Mutating a minibinder against a nuclear transport factor 2 family protein

The target was a nuclear transport factor 2 family protein from Weeksellaceae.

Target sequence: MKTILNTLLLIILNFTGTFNAQKTPLDTLNYLKQFEINKAQYINKPLSILLNNMTAIKPKTHWGDSNPNNKNAVVSTMFNFCEKYYTFNNAITMRITWDISFPRSEVEFPQNNNNFYYTNEEKLFYQDKIVKDISVYRR

Starting binder: SEEIEFQIKIVKAFMKMNIKLLKELFKNLKLLEQIRKYYKEEGKESEEDKRQVEESIKATKKQIFAVTIPLILQTIALIILIKNA

Predicted structure:
């Protein structure tokens, strides 16, 4: 009885020890893609609702984008999920299109002060802005 | 005995970890299948992104199988240990 039980326990512990060393995190693109697919839940709502549901990862940097016809109005913001130095290739980006564009000057001070990193100041700036569209892609 | 009670505690801890892992794997598989469907319907994503999703689905299914086997064995071990306590 005890020998069989101890053998069974050792087998189980060794097997599960191997599986406990395995982590299966969802790839960043695949995790974030759910918010594009399910955008109806977040459109016409403050950005804070989207970010509160995005519990597994947070933005690292942010970059405003404007229409060619009005370079001073930010119509969308690209939130990147990698360090600033890695934004050129294979960066995972969430582009948020705003319901109402805002002047570039409103974001310029905290953005320049924080070297384009997404900080608490940026969170406070964006949190109440209304989301019009969500697009997630690998650059 | 104290030895059996200790073994029950250890088995329960590993079962809890594997159940949590299994729940996460099923959640990930559900999302990956949703992404695969979305890519087929939209047709805009790169072939590399489509291939990566297929590979991720295959890997997740293999991992679900690999976790289910030890969970079954742990359930059997727990029943034996409780019966002998």

All structures and binding outcomes here are computed predictions, not laboratory measurements.

1. The first round tried Leu32→Met in the binder's first helix. The predicted verdict was an impaired binder. Leucine had packed against target Leu26 and Asn30, whereas methionine kept only Asn30. Binder Ser56 gained a hydrogen bond to Asn30, but this apparently did not make up for the lost hydrophobic contact.

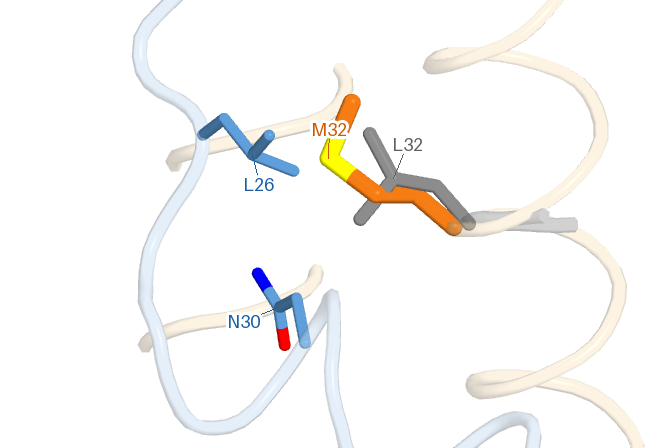
Leu32→Met beside target Leu26 and Asn30, with the old side chain gray, the new one orange and target residues blue. In every panel, a dashed line is a polar contact in that particular model; the text counts only contacts that most of the models share.

2. With Ser56→Asn in the binder's second helix, predicted binding stayed about level. Serine had only grazed target Asn30, while asparagine hydrogen-bonded to both Asp27 and Asn30. Such bonds may do little more than replace bonds to water. The baseline, the best design so far, was unchanged.

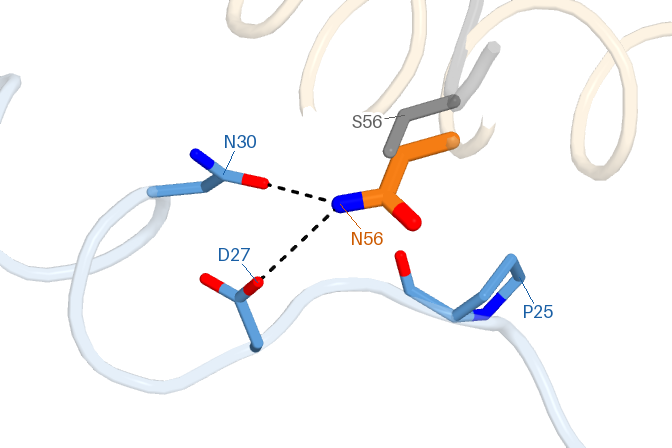
Ser56→Asn with target Pro25, Asp27 and Asn30.

3. Leu31→Tyr in the binder's first helix greatly weakened predicted binding. Leucine had rested against target Leu26 and Gln34, and the variant could not be placed reliably on the target. The aromatic ring may have been too bulky for this site.

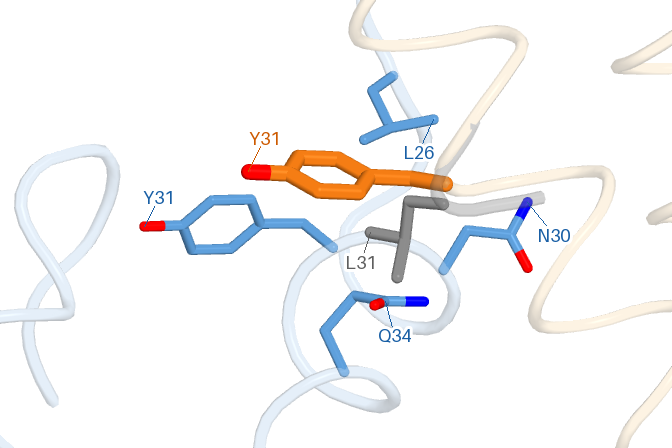
Leu31→Tyr with target Leu26, Asn30, Tyr31 and Gln34.

4. The variant with Leu31→Ile, Gln52→Glu and Pro70→Gln was predicted to bind less tightly than the baseline. Isoleucine retained target Leu26 and Gln34. In the second helix, Glu52 formed a salt bridge with target Arg138 but sat near the like-charged Asp27. Pro70 had packed against target Phe15 and Phe19, whereas glutamine merely brushed Thr16. Either the repulsion or the lost packing could have contributed.

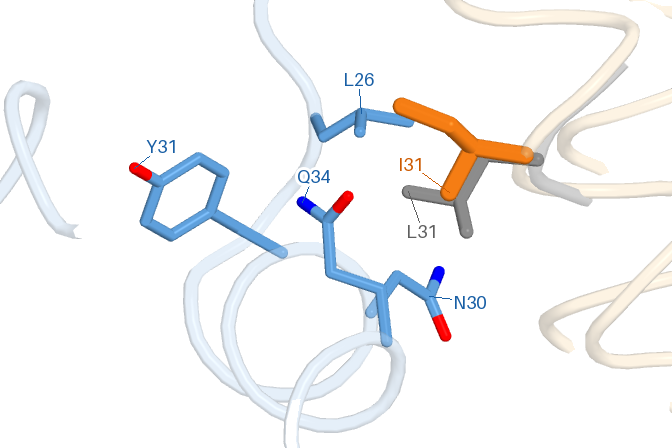
Leu31→Ile with target Leu26, Asn30, Tyr31 and Gln34.

5. Applied to the baseline, Leu31→Met strongly disfavored modelled binding. Methionine kept target Gln34 but lost Leu26. The binder shifted, and its Asn28 also left Leu26, although its Gln52 gained a hydrogen bond to target Arg138. Together with the tyrosine result, this suggested that position 31 depended on shape as well as hydrophobicity.

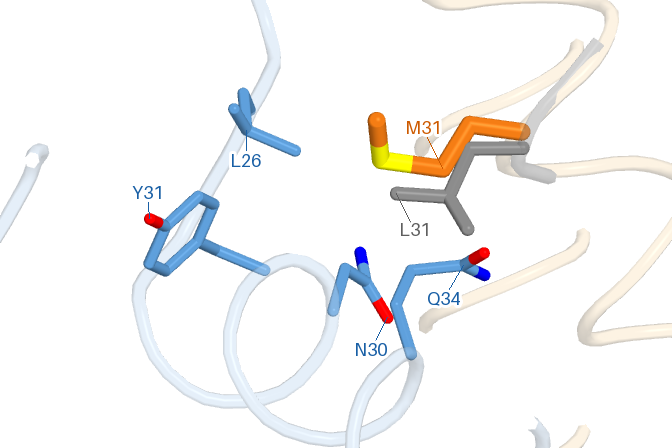
Leu31→Met with target Leu26, Asn30, Tyr31 and Gln34.

6. The next mutation was Ala66→Lys, in the second helix. The binder's predicted hold was neither tighter nor looser. Alanine had touched target Phe19, and lysine found no stable partner, so that small contact appeared dispensable. The baseline stood.

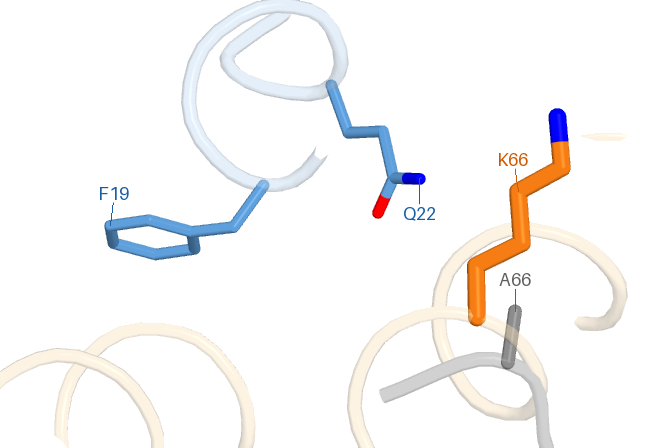
Ala66→Lys with target Phe19 and Gln22.

7. This round combined Leu32→His, Ile35→Lys and Leu73→Val. The predicted verdict was a severely impaired binder. No reliable bound arrangement emerged. Binder Leu32 had packed on target Leu26 and Asn30, and Ile35 on Asn30, Lys33 and Ile37, while Leu73 in the second helix had only skimmed Ile12. Polar replacements on the first helix, including a positive charge near target Lys33, were plausible but unseparated causes.

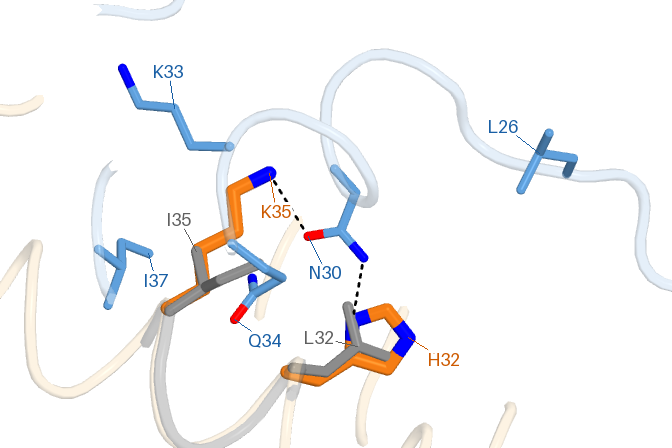
Ile35→Lys and Leu32→His with target Leu26, Asn30, Lys33, Gln34 and Ile37.

8. With Gln7→Trp early in the first helix, computed binding held roughly steady. Glutamine had hydrogen-bonded to target Asn6 and packed on Leu9. Tryptophan kept Leu9 and exchanged the hydrogen bond for contact with Leu13, apparently an even trade. It was not carried forward.

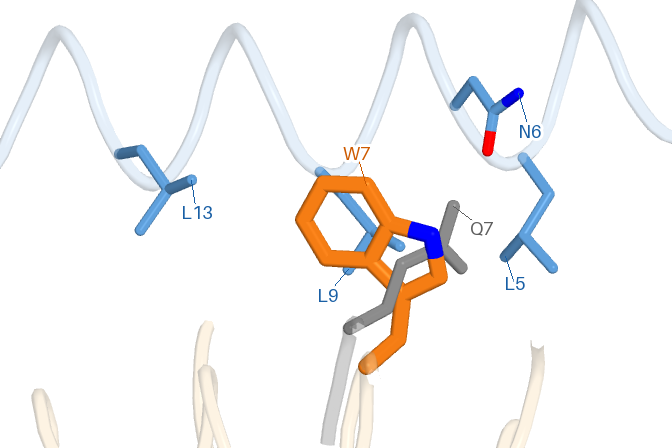
Gln7→Trp with target Leu5, Asn6, Leu9 and Leu13.

9. Ile10→Trp, Ile35→Ser and Tyr39→Val, all in the first helix, sharply weakened predicted binding. The variant had no dependable placement. Binder Ile10 had hardly reached target Leu13, but Ile35 and Tyr39 had both leaned on target Lys33. Shrinking them may have removed needed packing, or the tryptophan may have crowded the interface.

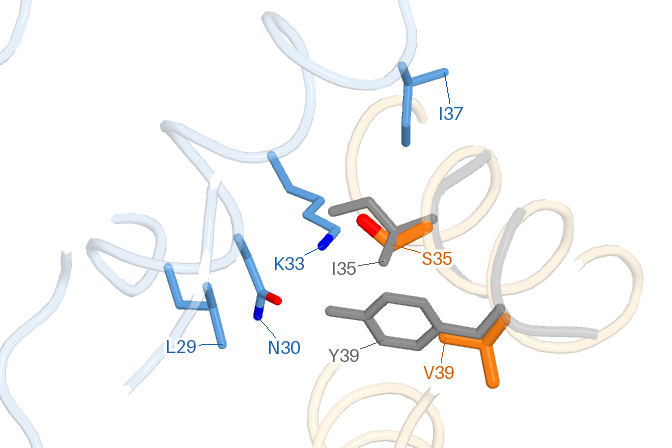
Ile35→Ser and Tyr39→Val, laid onto the earlier design's pose, with target Leu29, Asn30, Lys33 and Ile37.

10. The variant with Asn28→Leu, Val53→Thr and Gln63→Asn was predicted to bind far less tightly than the baseline. Its position on the target was uncertain. Asn28, in the first helix, had packed on target Leu26, while Val53 and Gln63 in the second had only grazed target Asn30 and Thr24, respectively. These contacts did not explain so large a loss.

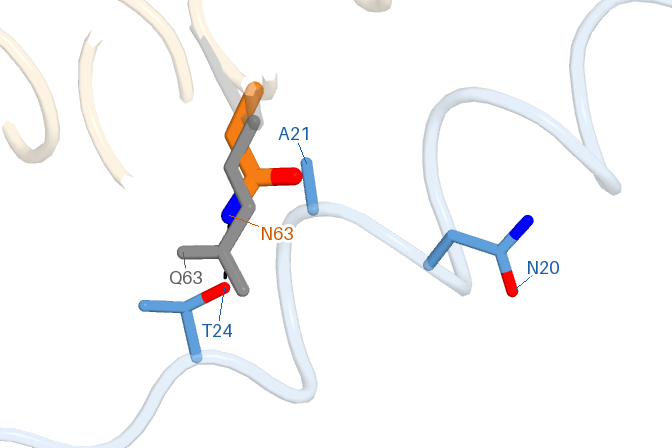
Gln63→Asn with target Asn20, Ala21 and Thr24.

11. Applied together, Phe14→Met, Leu32→Ala and Tyr39→Arg heavily disfavored modelled binding. Again no trustworthy complex resulted. Phe14, on the first helix, had covered target Leu13 and Thr16. Losing its ring, shortening the side chain beside target Leu26, and putting arginine near target Lys33 could each have hurt.

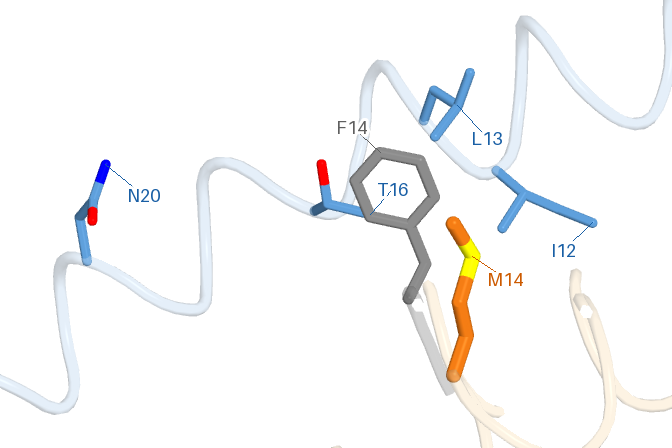
Phe14→Met with target Ile12, Leu13, Thr16 and Asn20.

12. The next mutation was Asn28→Met. The binder's predicted hold became looser. Methionine still packed on target Leu26, but binder Leu32 lost its contact with that residue. The longer side chain may have disturbed the fit one helical turn away.

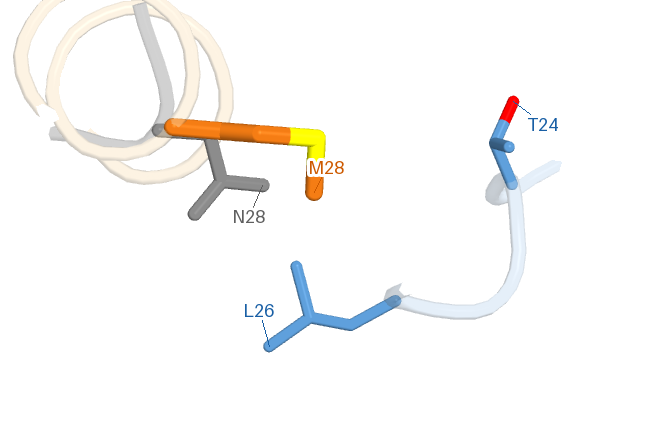
Asn28→Met with target Thr24 and Leu26.

13. This round combined Gln34→Thr, Tyr39→Glu and Ala66→Gly. The predicted verdict was a much impaired binder. On the first helix, threonine kept glutamine's contact with target Ile37, but glutamate lost tyrosine's packing on Lys33 and formed no lasting salt bridge in its place. Gly66 scarcely reached target Phe19 and may have loosened the second helix. No one mutation could be singled out.

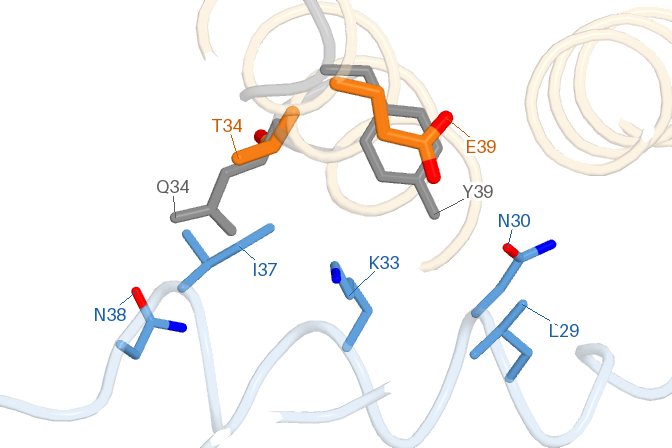
Gln34→Thr and Tyr39→Glu with target Leu29, Asn30, Lys33, Ile37 and Asn38.

14. With Asn28→Asp in place, predicted binding rose. Aspartate kept the contact with target Leu26 and added packing and a salt bridge with Lys23. The binder shifted, bringing its Glu24 and Leu25 against Lys23 and its Phe14 against target Gly17. Aspartate is about the size of asparagine, so it probably supplied a complementary charge without the crowding suspected for methionine. This variant became the baseline.

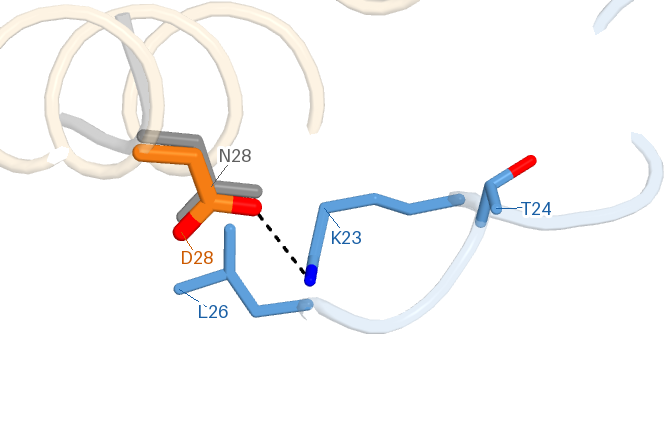
Asn28→Asp with target Lys23, Thr24 and Leu26.

15. Ser56→Asn, Thr60→Ala and Gln63→Met, along the second helix, strengthened predicted binding. The original residues had made faint or no contact, but all the replacements packed on target Pro25. Asn56 also hydrogen-bonded to that proline's backbone and to Asp27 and Asn30. The binder shifted again: its Asp28 gained Pro25 and a hydrogen bond to target Thr24, and its Leu31 picked up Leu26. Binder Leu21 and Glu24 left target Lys23, and Phe14 left Gly17.

Enclosing the proline's nonpolar ring plausibly drove the gain. Asn56 alone had been neutral on the starting design, and no single mutation could be credited here. All three joined Asp28 in the new baseline.

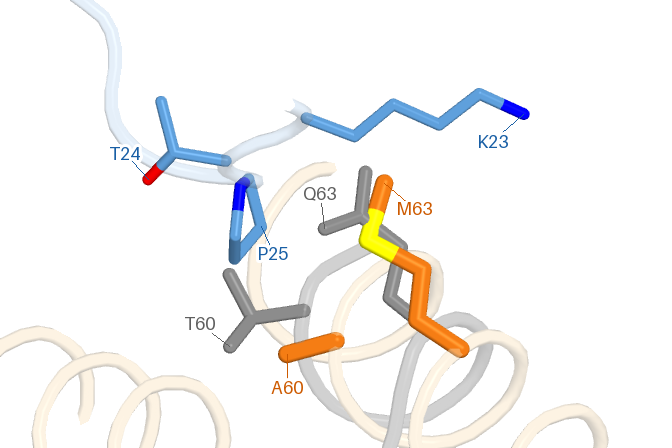
Gln63→Met and Thr60→Ala with target Lys23, Thr24 and Pro25.

16. The variant with Tyr39→Phe, Ile69→Phe and Ala77→Gly was predicted to bind about as tightly as the baseline. Phe39 still packed on target Lys33, suggesting that the ring mattered more than the hydroxyl. In the second helix, position 69 lost target Phe15, and position 77 lost faint contacts with Leu5 and Ile12. Binder Asn56 left Pro25, while binder Glu45 moved away from the like-charged target Glu36, perhaps offsetting the losses. The baseline was retained.

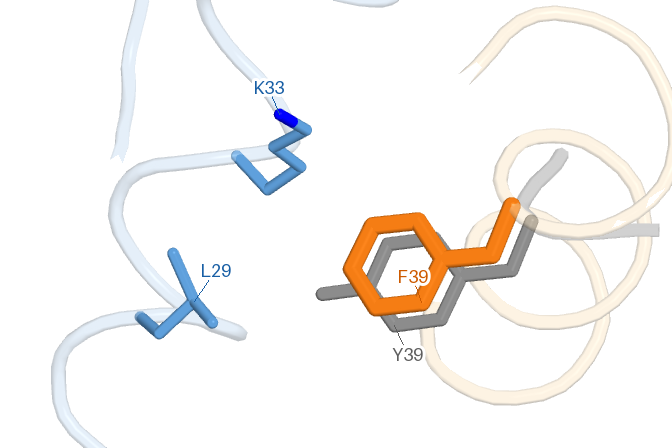
Tyr39→Phe with target Leu29 and Lys33.

17. Applied to the baseline, Glu3→Tyr, Leu31→Val and Ile80→Met disfavored modelled binding. Near the start of the first helix, Tyr3 hydrogen-bonded to target Asn6, where glutamate had only brushed Lys2. Val31 retained target Leu26 and Gln34, and Met80, late in the second helix, retained Leu5. Binder Gln34 and Ile35 gained contact with target Ile37, and Gln34 hydrogen-bonded to Asn38. However, binder Asp28 and Leu32 both lost target Pro25, which may have outweighed these gains.

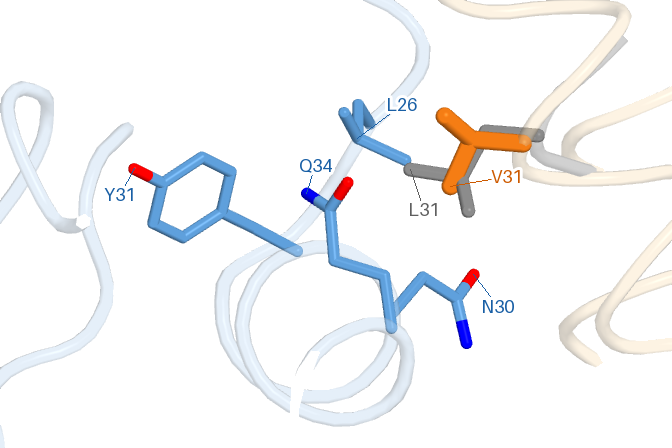
Leu31→Val with target Leu26, Asn30, Tyr31 and Gln34.

The best design came from round 15. It carried Asn28→Asp, Ser56→Asn, Thr60→Ala and Gln63→Met, had a confidently modelled interface, and was predicted to bind far better than the starting binder.

Final binder: SEEIEFQIKIVKAFMKMNIKLLKELFKDLKLLEQIRKYYKEEGKESEEDKRQVEENIKAAKKMIFAVTIPLILQTIALIILIKNA

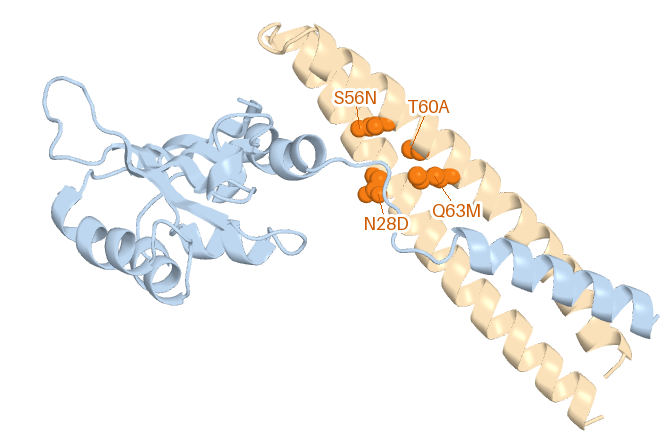
The final complex, with the target pale blue, the binder pale orange and side chains that differ from the start as orange spheres.

Against this target, the predictions favored close packing around the target's Pro25 and Leu26. Binder Leu31 and Leu32 served best as leucines, with Ala60 and Met63 against the proline and Asn56 bonding to its backbone and polar neighbors. Position 28 favored the short, acidic aspartate, which in the final model hydrogen-bonded to target Thr24 and no longer paired with Lys23.

Beside target Lys33, the predictions supported keeping binder Ile35 and an aromatic ring at 39, though this evidence came from combined mutations. Binder Glu45 and Asp49 supplied salt bridges to target Lys33 and Arg138, and Tyr38 lay against Lys33, Glu36 and Ile37. Binder Phe14, Ile69, Pro70, Leu73, Ile80 and Leu81 provided nonpolar cover for the target's first helix, while positions 7 and 66 tolerated very different side chains.

The predictions disfavored methionine at binder positions 28, 31 and 32, tyrosine at 31, and combinations that put small or charged residues at 32, 35 or 39. Extra hydrogen bonds alone did not ensure better predicted binding, especially when packing on target Pro25 or Leu26 was lost.